# Side-chain chemistry at a nanobody interface

The target was the 4'-phosphopantetheinyl transferase domain-containing protein from Roseateles.

Target sequence: MNTSALMPVLFWPTEAVDPCASVFVLALRLDAALPRPQARAQLRTALRAALAARLRLPAEGITLNAAPGQTPRLEGPGISPSIGLSFSHEAGLSLAAVNLLGPVGLDVVRDETPPDWQAVAQDYLGPQVAAVLQAQEFPAAWAAHEARLKFHGQALSEWQAEMAQPPWLAACHCQALHLPPGWVGSLALPAGQQVPGAASV

Starting nanobody, numbered sequentially along the chain: QVQLQESGGGLVQAGGSLRLSCAASGFTSKYGPMGWYRQAPGKEREFVAWIFRDGSTKYADSVKGRFTISRDNAKNTVYLQMNSLKPEDTAVYYCARGIFYRRIRKIYWGQGTQVTVSS

Computed backbone of the complex, before any changes:
């Protein structure tokens, strides 16, 4: 597997979005006991502020539509309909990915392998992956799989043969996220789209 | 490959007792939530008893006080002790094992074992 630089994650409000970035991942560290609806509300508020700054638009004009079970989208004057959004929540950490150039998928999980991970891998990641996967690799494999599903706008389902086929598999690439210990995450971007470089000084 | 194998069914007179066993294989955890369901002829499968990962239990009202679920973690086996059996308990009893991870809510089923309670 190619080693890739980890995708930077911006912890709001202390870290600002690069004004030239076409892709960014915003994170909030929240109380682990905070109920999911409140975590969603805080993330949406932070995202609107970050987008207002990045797009140089009034925050009041940015509408986020995120019905449960549906891909979130942005609306408003000056807002391209092609901007991709993806959200992911774990206890204590909430993330939003923005791709100004197209679709995006994002997932974060606890860096904890569940007790029956082999059965989950067989049924959801497929027999080829399940045959070679080590227990400690399961959280990253799961995050990448969920990120790909979100990139494709698909609900979680058991493994399907088309998930190994080029139209589905090759449409995107996954990048691991740079996260604190205890979490693992993945970002799915369109094939051929570069991750923003981290080498500038 | 995961598998659930029931045993212990049979014919018993009303007021009698039976103990069902279910051995789980292919699962890496010996503490997974497991339980029993039953299906009488012409009826929908119904909940009987469940033992959660933390060892807590839950029972259908129709069996409370008569049935006891327990587990031997070393053998990855769950048991259903059925006392004071009634003709209404006649059914195929199915072992069930739950896998719950994030949005996954999947139940694996055994083949079933017949329990017949004669009056």
């Amino acid at each position: 597997m190619n080693t890739s630089a980890l995708m930077p994650v911006l912890f709001w409000p202390t870290e600002a979005v690069d004004p030239c970035a076409s892709v960014f991942v915003l994170a909030l560290r929240l109380d682990a006991a905070l109920p999911r609806p409140q975590a969603r509300a805080q993330l949406r508020t932070a995202l609107r502020a970050a987008l207002a700054a990045r797009l140089r638009l009034p925050a009041e004009g940015i509408t986020l539509n995120a019905a449960p079970g549906q891909t979130p989208r942005l609306e408003g004057p000056g807002i391209s309909p092609s901007i991709g959004l993806s959200f992911s929540h774990e206890a204590g950490l909430s993330l939003a990915a923005v791709n100004l150039l197209g679709p995006v998928g994002l997932d974060v999980v606890r860096d904890e392998t569940p007790p029956d991970w082999q059965a989950v891998a067989q049924d959801y990641l497929g027999p080829q992956v399940a045959a070679v996967l080590q227990a400690q690799e399961f959280p990253a494999a799961w995050a990448a799989h969920e990120a790909r599903l979100k990139f494709h706008g698909q609900a979680l389902s058991e493994w399907q043969a088309e998930m190994a086929q080029p139209p589905w598999l090759a449409a995107c690439h996954c990048q691991a996220l740079h996260l604190p210990p205890g979490w693992v995450g993945s970002l799915a971007l369109p094939a051929g789209q570069q991750v923003p470089g981290a080498a500038s000084v | 490959q995961v598998q659930l194998q029931e045993s212990g069914g049979g014919l018993v007179q009303a007021g009698g007792s039976l103990r069902l066993s279910c051995a789980a294989s292919g699962f890496t955890s010996k503490y997974g939530p497991m339980g029993w369901y039953r299906q009488a002829p012409g009826k929908e499968r119904e909940f009987v008893a469940w033992i959660f990962r933390d060892g807590s239990t839950k029972y259908a009202d129709s069996v409370k006080g008569r049935f006891t679920i327990s587990r031997d973690n070393a053998k990855n086996t769950v048991y259903l002790q059925m006392n004071s059996l009634k003709p209404e308990d006649t059914a195929v009893y199915y072992c069930a094992r739950g896998i719950f991870y994030r949005r996954i809510r999947k139940i694996y089923w055994g083949q079933g074992t017949q329990v017949t309670v004669s009056s």

Every structure and every shift in binding described here came from prediction, with nothing measured.

## 1. I99T and I104P

The first mutant carried I99T and I104P in CDR3, and it ranked far worse than the starting design, our baseline. I99 had rested against the target's D116, and I104 against its V120, Y124 and W142. The mutant could not be placed reliably. Proline may have bent the loop and spoiled a hydrophobic fit, but threonine could have shared the blame.

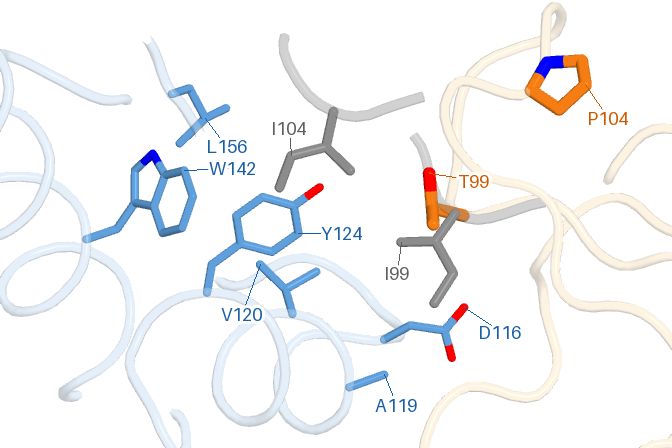
I104P and I99T overlaid on the earlier pose near target V120, Y124 and W142, with old side chains gray, new ones orange and target residues blue. Only one of the repeated predictions is pictured each time, with dashes for its possible hydrogen bonds; the discussion ignores those that don't recur across predictions.

## 2. R102Y

On its own, R102Y also ranked far worse. Consider what this CDR3 arginine had been doing: it formed salt bridges with the target's E90, D107 and E146, hydrogen-bonded to its V108 backbone and lay against its V109. The tyrosine mutant gave no trustworthy pose. Presumably a neutral ring was a poor substitute for a positive charge among those carboxylates.

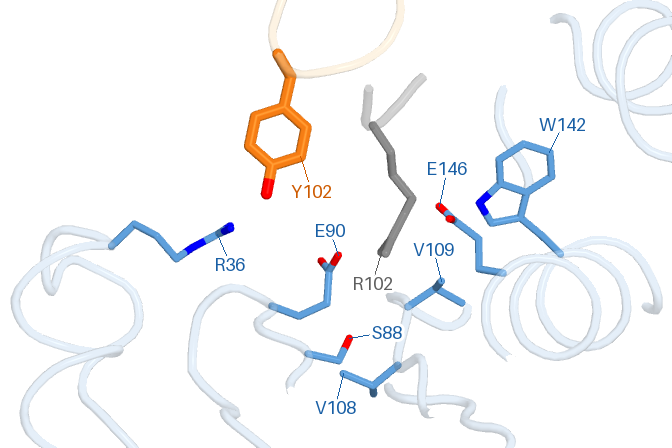
R102Y overlaid on the earlier pose, with target E90, V108, V109 and E146.

## 3. Y31N

Next came Y31N in CDR1, which ranked better and became the baseline. Neither tyrosine nor asparagine held a steady contact with the target here, and the binder's S29 lost its touch on target P115. The contacts therefore did not explain the gain.

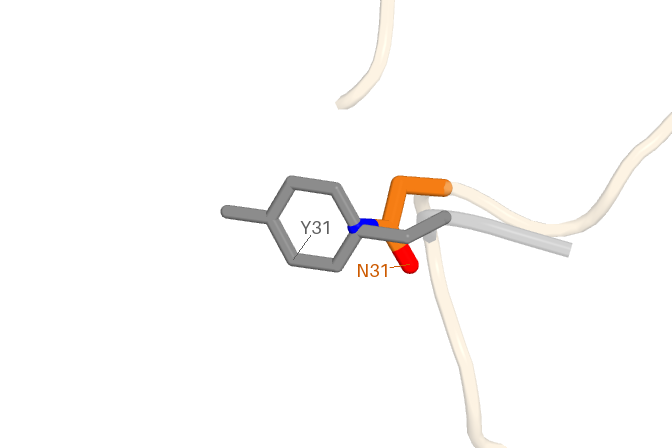
Y31N, with no target residue near enough to draw.

## 4. G32A

One position along, G32A left the ranking about the same, so it was not kept. Glycine had made no lasting contact, and alanine only grazed the target's D116, while the binder's S29 returned to target P115. The extra methyl group seemed simply to be tolerated.

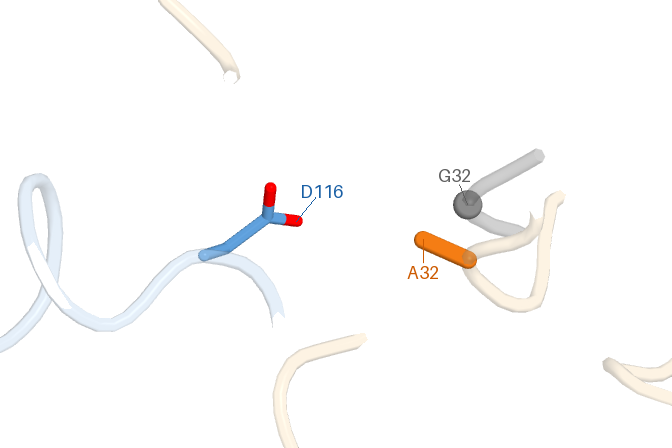
G32A beside target D116.

## 5. R97E and Y101F

Pairing R97E with Y101F in CDR3 gave a mutant that ranked worse. The charge reversal removed a salt bridge to the target's D116. Phenylalanine kept tyrosine's contacts with target P114, F138 and W142 and added V120. The pose shifted, however, and the binder's R102 lost its links to target E146 and the V108 backbone. Placing an acid near an acid was the likelier culprit, though the mutations were not separated.

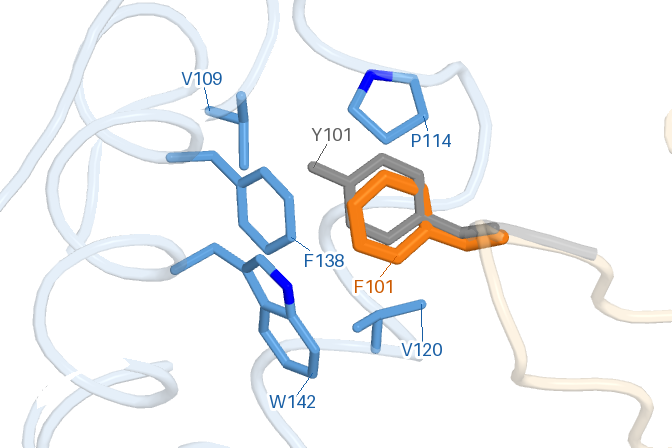
Y101F among target P114, V120, F138 and W142.

## 6. F27L, S29D and K106S

Together, F27L, S29D and K106S ranked worse. In the baseline's CDR1, F27 had touched the target's D116, and the S29 backbone had hydrogen-bonded to it. In CDR3, K106 had paired with target D123 and E158. No dependable pose emerged, but adding an acid and removing a base plausibly made the binder a poorer match for this acidic surface.

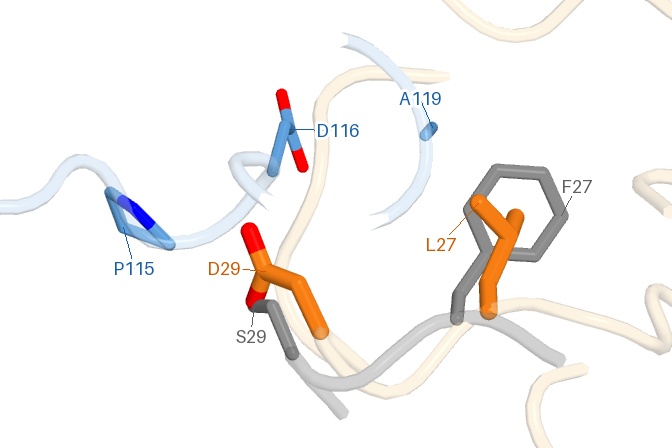
S29D and F27L near target P115, D116 and A119.

## 7. G32A, K58E and R97Y

G32A returned alongside K58E and R97Y, and this combination ranked better, so all three were carried forward. Y97 replaced the salt bridge to target D116 with a hydrogen bond. Positions 32 and 58, the latter in CDR2, had no steady target contact before or after. Elsewhere, the binder's F27 reached target A119 and Q122, and its S29 met target P115. Closer CDR1 packing may have helped, but this mutant alone could not say which mutation mattered.

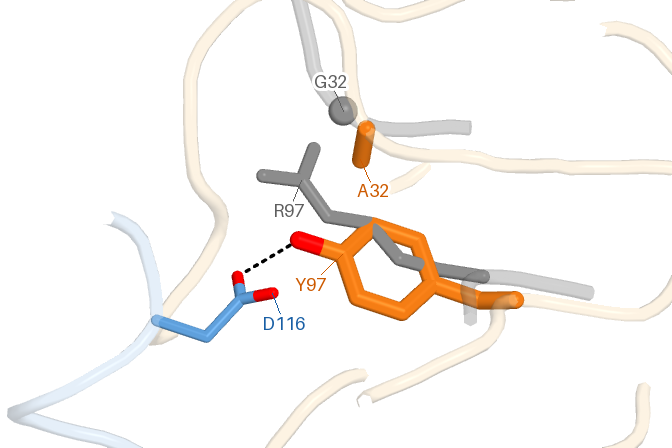
R97Y and G32A with target D116.

## 8. R53H and Y97R

Against that new baseline, R53H with Y97R ranked worse. R53, in CDR2, had leaned on the target's P115 and formed a salt bridge with its D116, and histidine did neither. R97 recovered its own bridge to D116, but the binder's F27 left target A119 and Q122, and its S29 lost a hydrogen bond to D116. The restored charge pair apparently did not cover those losses.

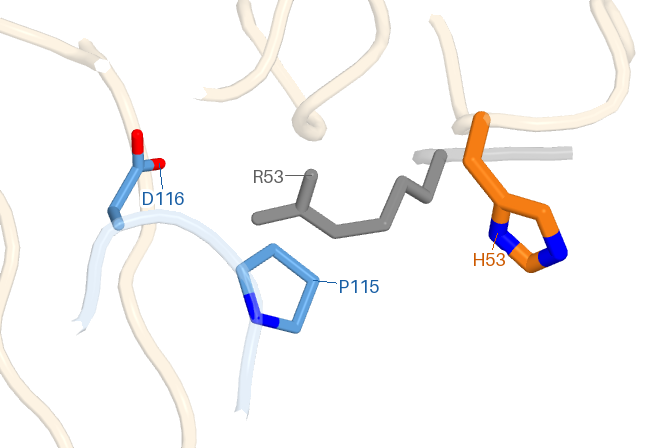
R53H beside target P115 and D116.

## 9. Y97R

Y97R alone ranked worse too. Arginine again traded tyrosine's hydrogen bond for a salt bridge to target D116, and the neighbours rearranged. The binder's F27 and the backbones of T28 and S29 gained contact with that aspartate, while R53 lost its bridge and S29 its earlier hydrogen bond. F27 also left target Q122. In this setting tyrosine was preferred, perhaps because the arginines competed for the same carboxylate.

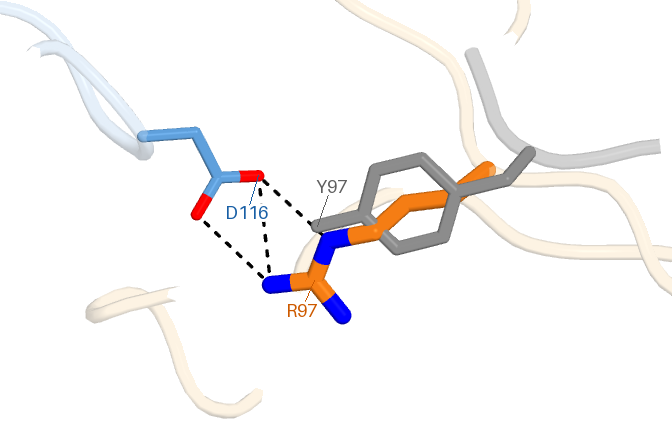
Y97R beside target D116.

## 10. R53H

Taken by itself, R53H ranked far worse. Histidine gave up both the contact with target P115 and the salt bridge to target D116. With tyrosine at binder position 97, no arginine was there to take over the charge pairing. That may explain why this mutant fell further than the one combining R53H with Y97R.

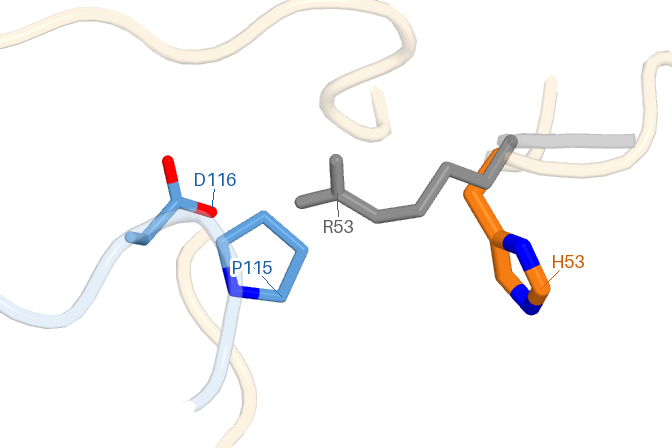
R53H with target P115 and D116 nearby.

## 11. S29F and Y97R

Combining S29F with Y97R produced a mutant that ranked better and took over as the baseline. F29 gave up serine's contacts with target P115 and D116, and R97 replaced R53 as the salt-bridge partner of D116. The binder's N31 now settled against P115 and hydrogen-bonded to its backbone, while I99 reached target A119 and F27 withdrew from A119 and Q122.

Recall that Y97R alone had ranked worse, so S29F made the difference in this background. Since phenylalanine had no steady target contact, it probably acted indirectly, perhaps by reshaping CDR1.

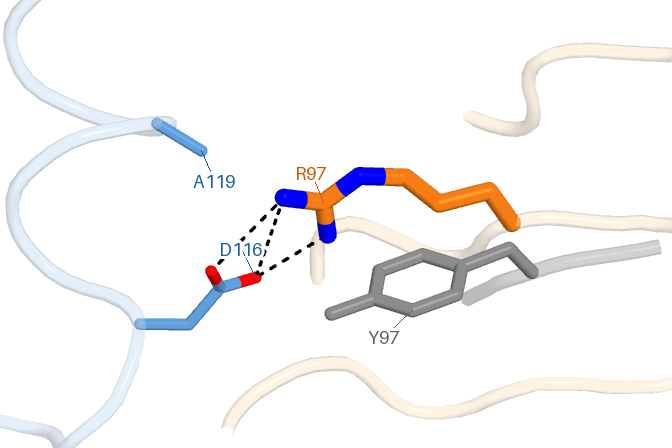
Y97R near target D116 and A119.

## 12. R53W and Y101I

With R53W and Y101I, the design ranked worse. Tryptophan preserved the contact with target P115. Isoleucine kept target P114 and V120 and picked up D116, but no longer reached F138 or W142. Among other shifts, the binder's R102 lost its bridge to target E90. Losing the aromatic contacts at position 101 was a plausible cost, although tryptophan's share remained unknown.

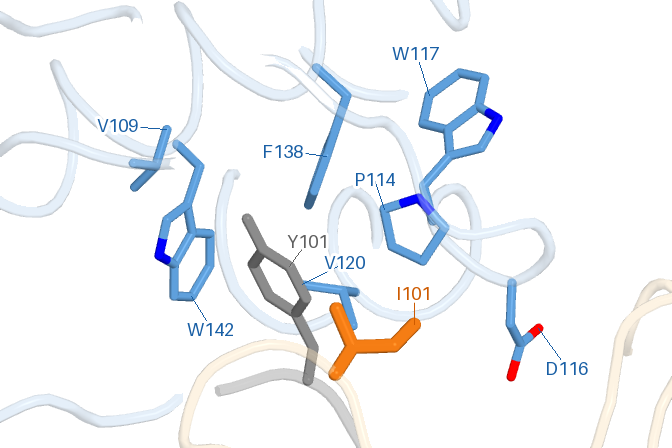
Y101I among target P114, D116, V120, F138 and W142.

## 13. R102N and I104L

The mutant bearing R102N and I104L ranked far worse. Asparagine hydrogen-bonded to the target's W142 but lost all of arginine's salt bridges to the acidic cluster. Leucine changed less, staying on target Y124 and L156 while exchanging W142 for V120. The short, neutral side chain at binder position 102 looked like the main problem.

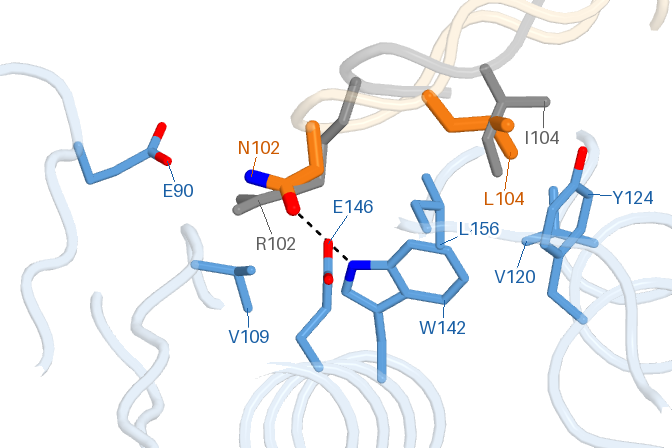
R102N and I104L with target E90, Y124, W142, E146 and L156.

## 14. R97Q

The single mutation R97Q ranked far worse. Glutamine found no stable partner where arginine had bridged to target D116. The losses spread, too: the binder's N31 lost its hydrogen bond to target P115, I99 left target V120, and I104 left target L156. This suggested that the charge pair helped seat both CDR1 and CDR3, and that polarity alone was not enough in this baseline.

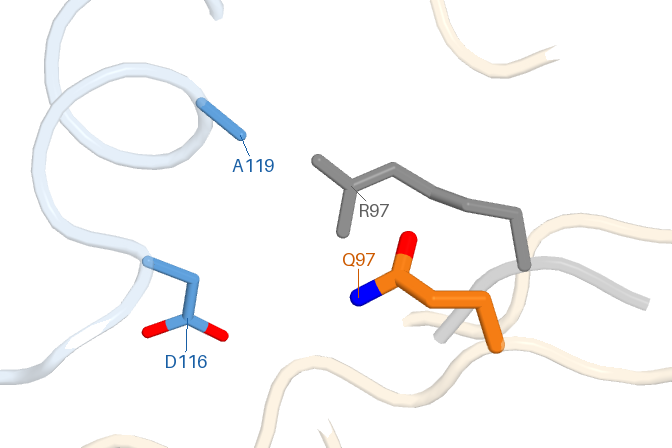
R97Q near target D116 and A119.

## 15. I99Y, R102V and R103H

Changing CDR3 through I99Y, R102V and R103H also left the design ranking far worse. Y99 lay against target V120 and Y124 and hydrogen-bonded to D123, while H103 met target V109 and W142 in place of L156. Valine at 102, however, held nothing steadily, and the binder's N31 and R53 came away from target P115. The new contacts seemingly could not make up for abandoning the acidic cluster.

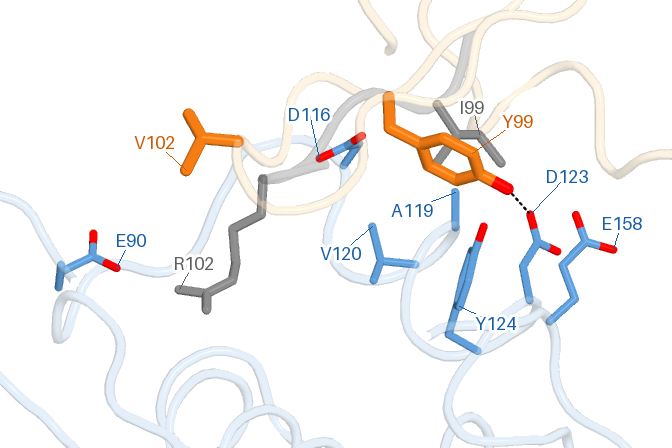
I99Y and R102V with target E90, V120, D123 and Y124.

## 16. R102K, R103K and Y108F

R102K, R103K and Y108F, made together, ranked worse. K102 kept the bridge to target E90 and the contact with V109, but lost D107, E146 and the backbone hydrogen bond. K103 let go of target L156, and F108, lacking tyrosine's hydroxyl, only brushed target D123 instead of hydrogen-bonding to it. Charge was preserved, so arginine's broad guanidinium group may have mattered, though any of these mutations could have contributed.

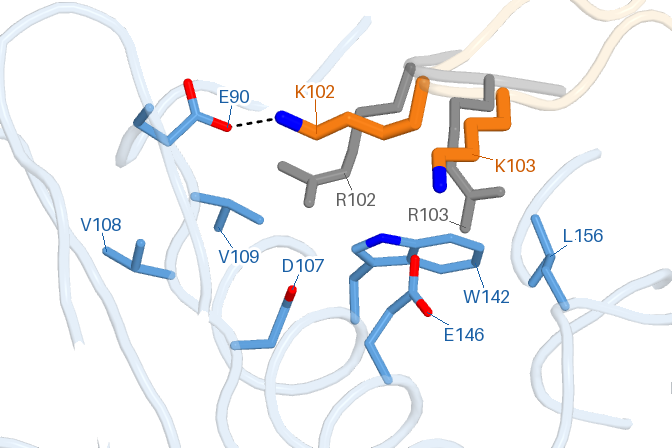
R102K and R103K near target E90, D107, E146 and L156.

## 17. R53H and Y108V

R53H came back with Y108V, and the pair ranked better, becoming the baseline. Histidine maintained the contact with target P115, and the binder's N31 added one with target D116. Valine at binder position 108 gave up the hydrogen bond to target D123.

Why was histidine acceptable now? Probably because R97 already paired with D116, so R53 had no salt bridge to lose. The gain itself was not clearly explained by the contacts, and neither mutation could take sole credit.

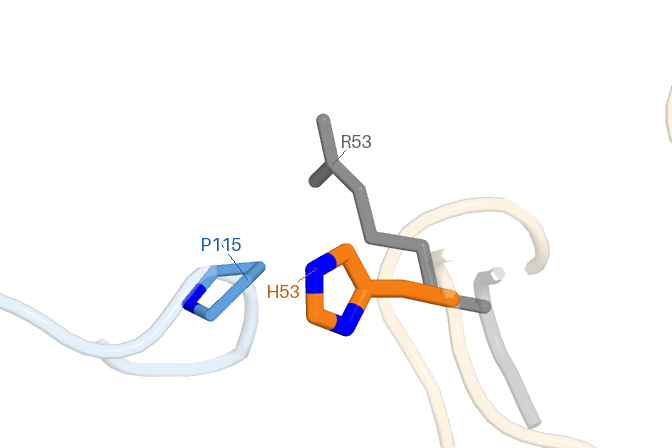
R53H beside target P115.

## 18. H53M

H53M ranked worse, and histidine stayed. Methionine did not hold the contact with target P115. The binder's N31 also slipped off target D116, and its R102 lost the bridge to target E146. A compact ring may have sat against the proline better than a flexible thioether chain did.

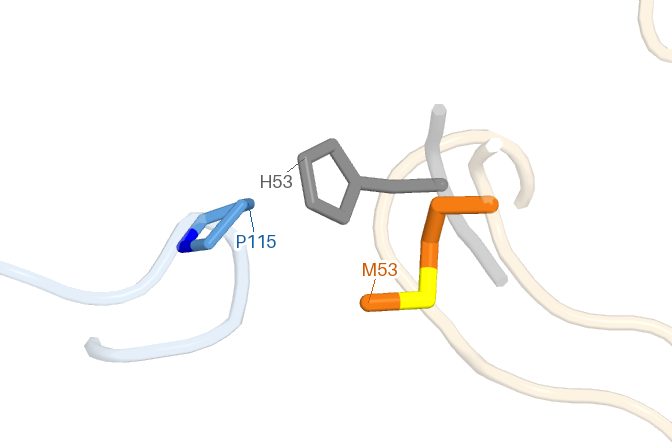
H53M beside target P115.

## The resulting design and what the target wanted

The best design overall was mutant 17, which ranked far better than the start and had a confidently predicted interface. It carried S29F, Y31N, G32A, R53H, K58E and Y108V.

Final sequence: QVQLQESGGGLVQAGGSLRLSCAASGFTFKNAPMGWYRQAPGKEREFVAWIFHDGSTEYADSVKGRFTISRDNAKNTVYLQMNSLKPEDTAVYYCARGIFYRRIRKIVWGQGTQVTVSS

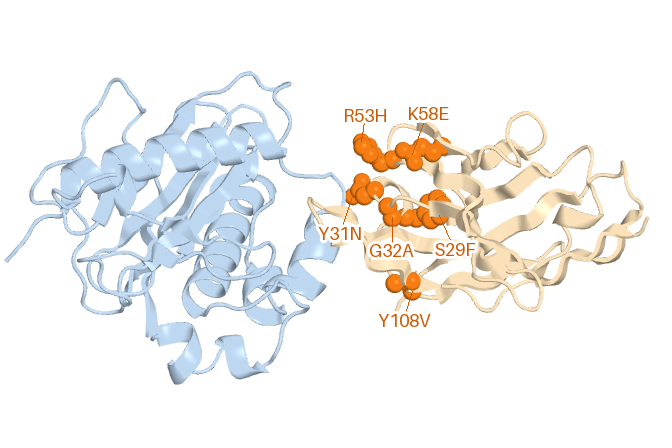
The whole final complex, with the target pale blue, the binder pale orange and side chains that differ from the start as orange spheres.

Above all, the predictions favored positive charge in CDR3 facing the target's acids. Arginine at binder position 102 engaged target E90, D107 and E146, and every mutant replacing it ranked lower. Target D116 was best served by arginine at 97, although tyrosine worked there while R53 supplied the salt bridge. The binder's R103 paired with target E146, and its K106 with target D123 and E158, though neither was tested alone.

Beside those charges, the favored designs kept hydrophobic side chains: I99 on target V120, an aromatic ring at 101 against target F138 and W142, and I104 against target Y124, W142 and L156. Around target P115, they ended with asparagine at 31 and histidine at 53, with F29 apparently helping indirectly.

The predictions argued against removing the charge at binder position 102 or leaving target D116 without a positive partner. Less certainly, they also argued against proline at 104, losing the ring at 101, and placing acids near target D116. At binder positions 53 and 97, the preferred side chain depended on its neighbours, so those choices were best judged together.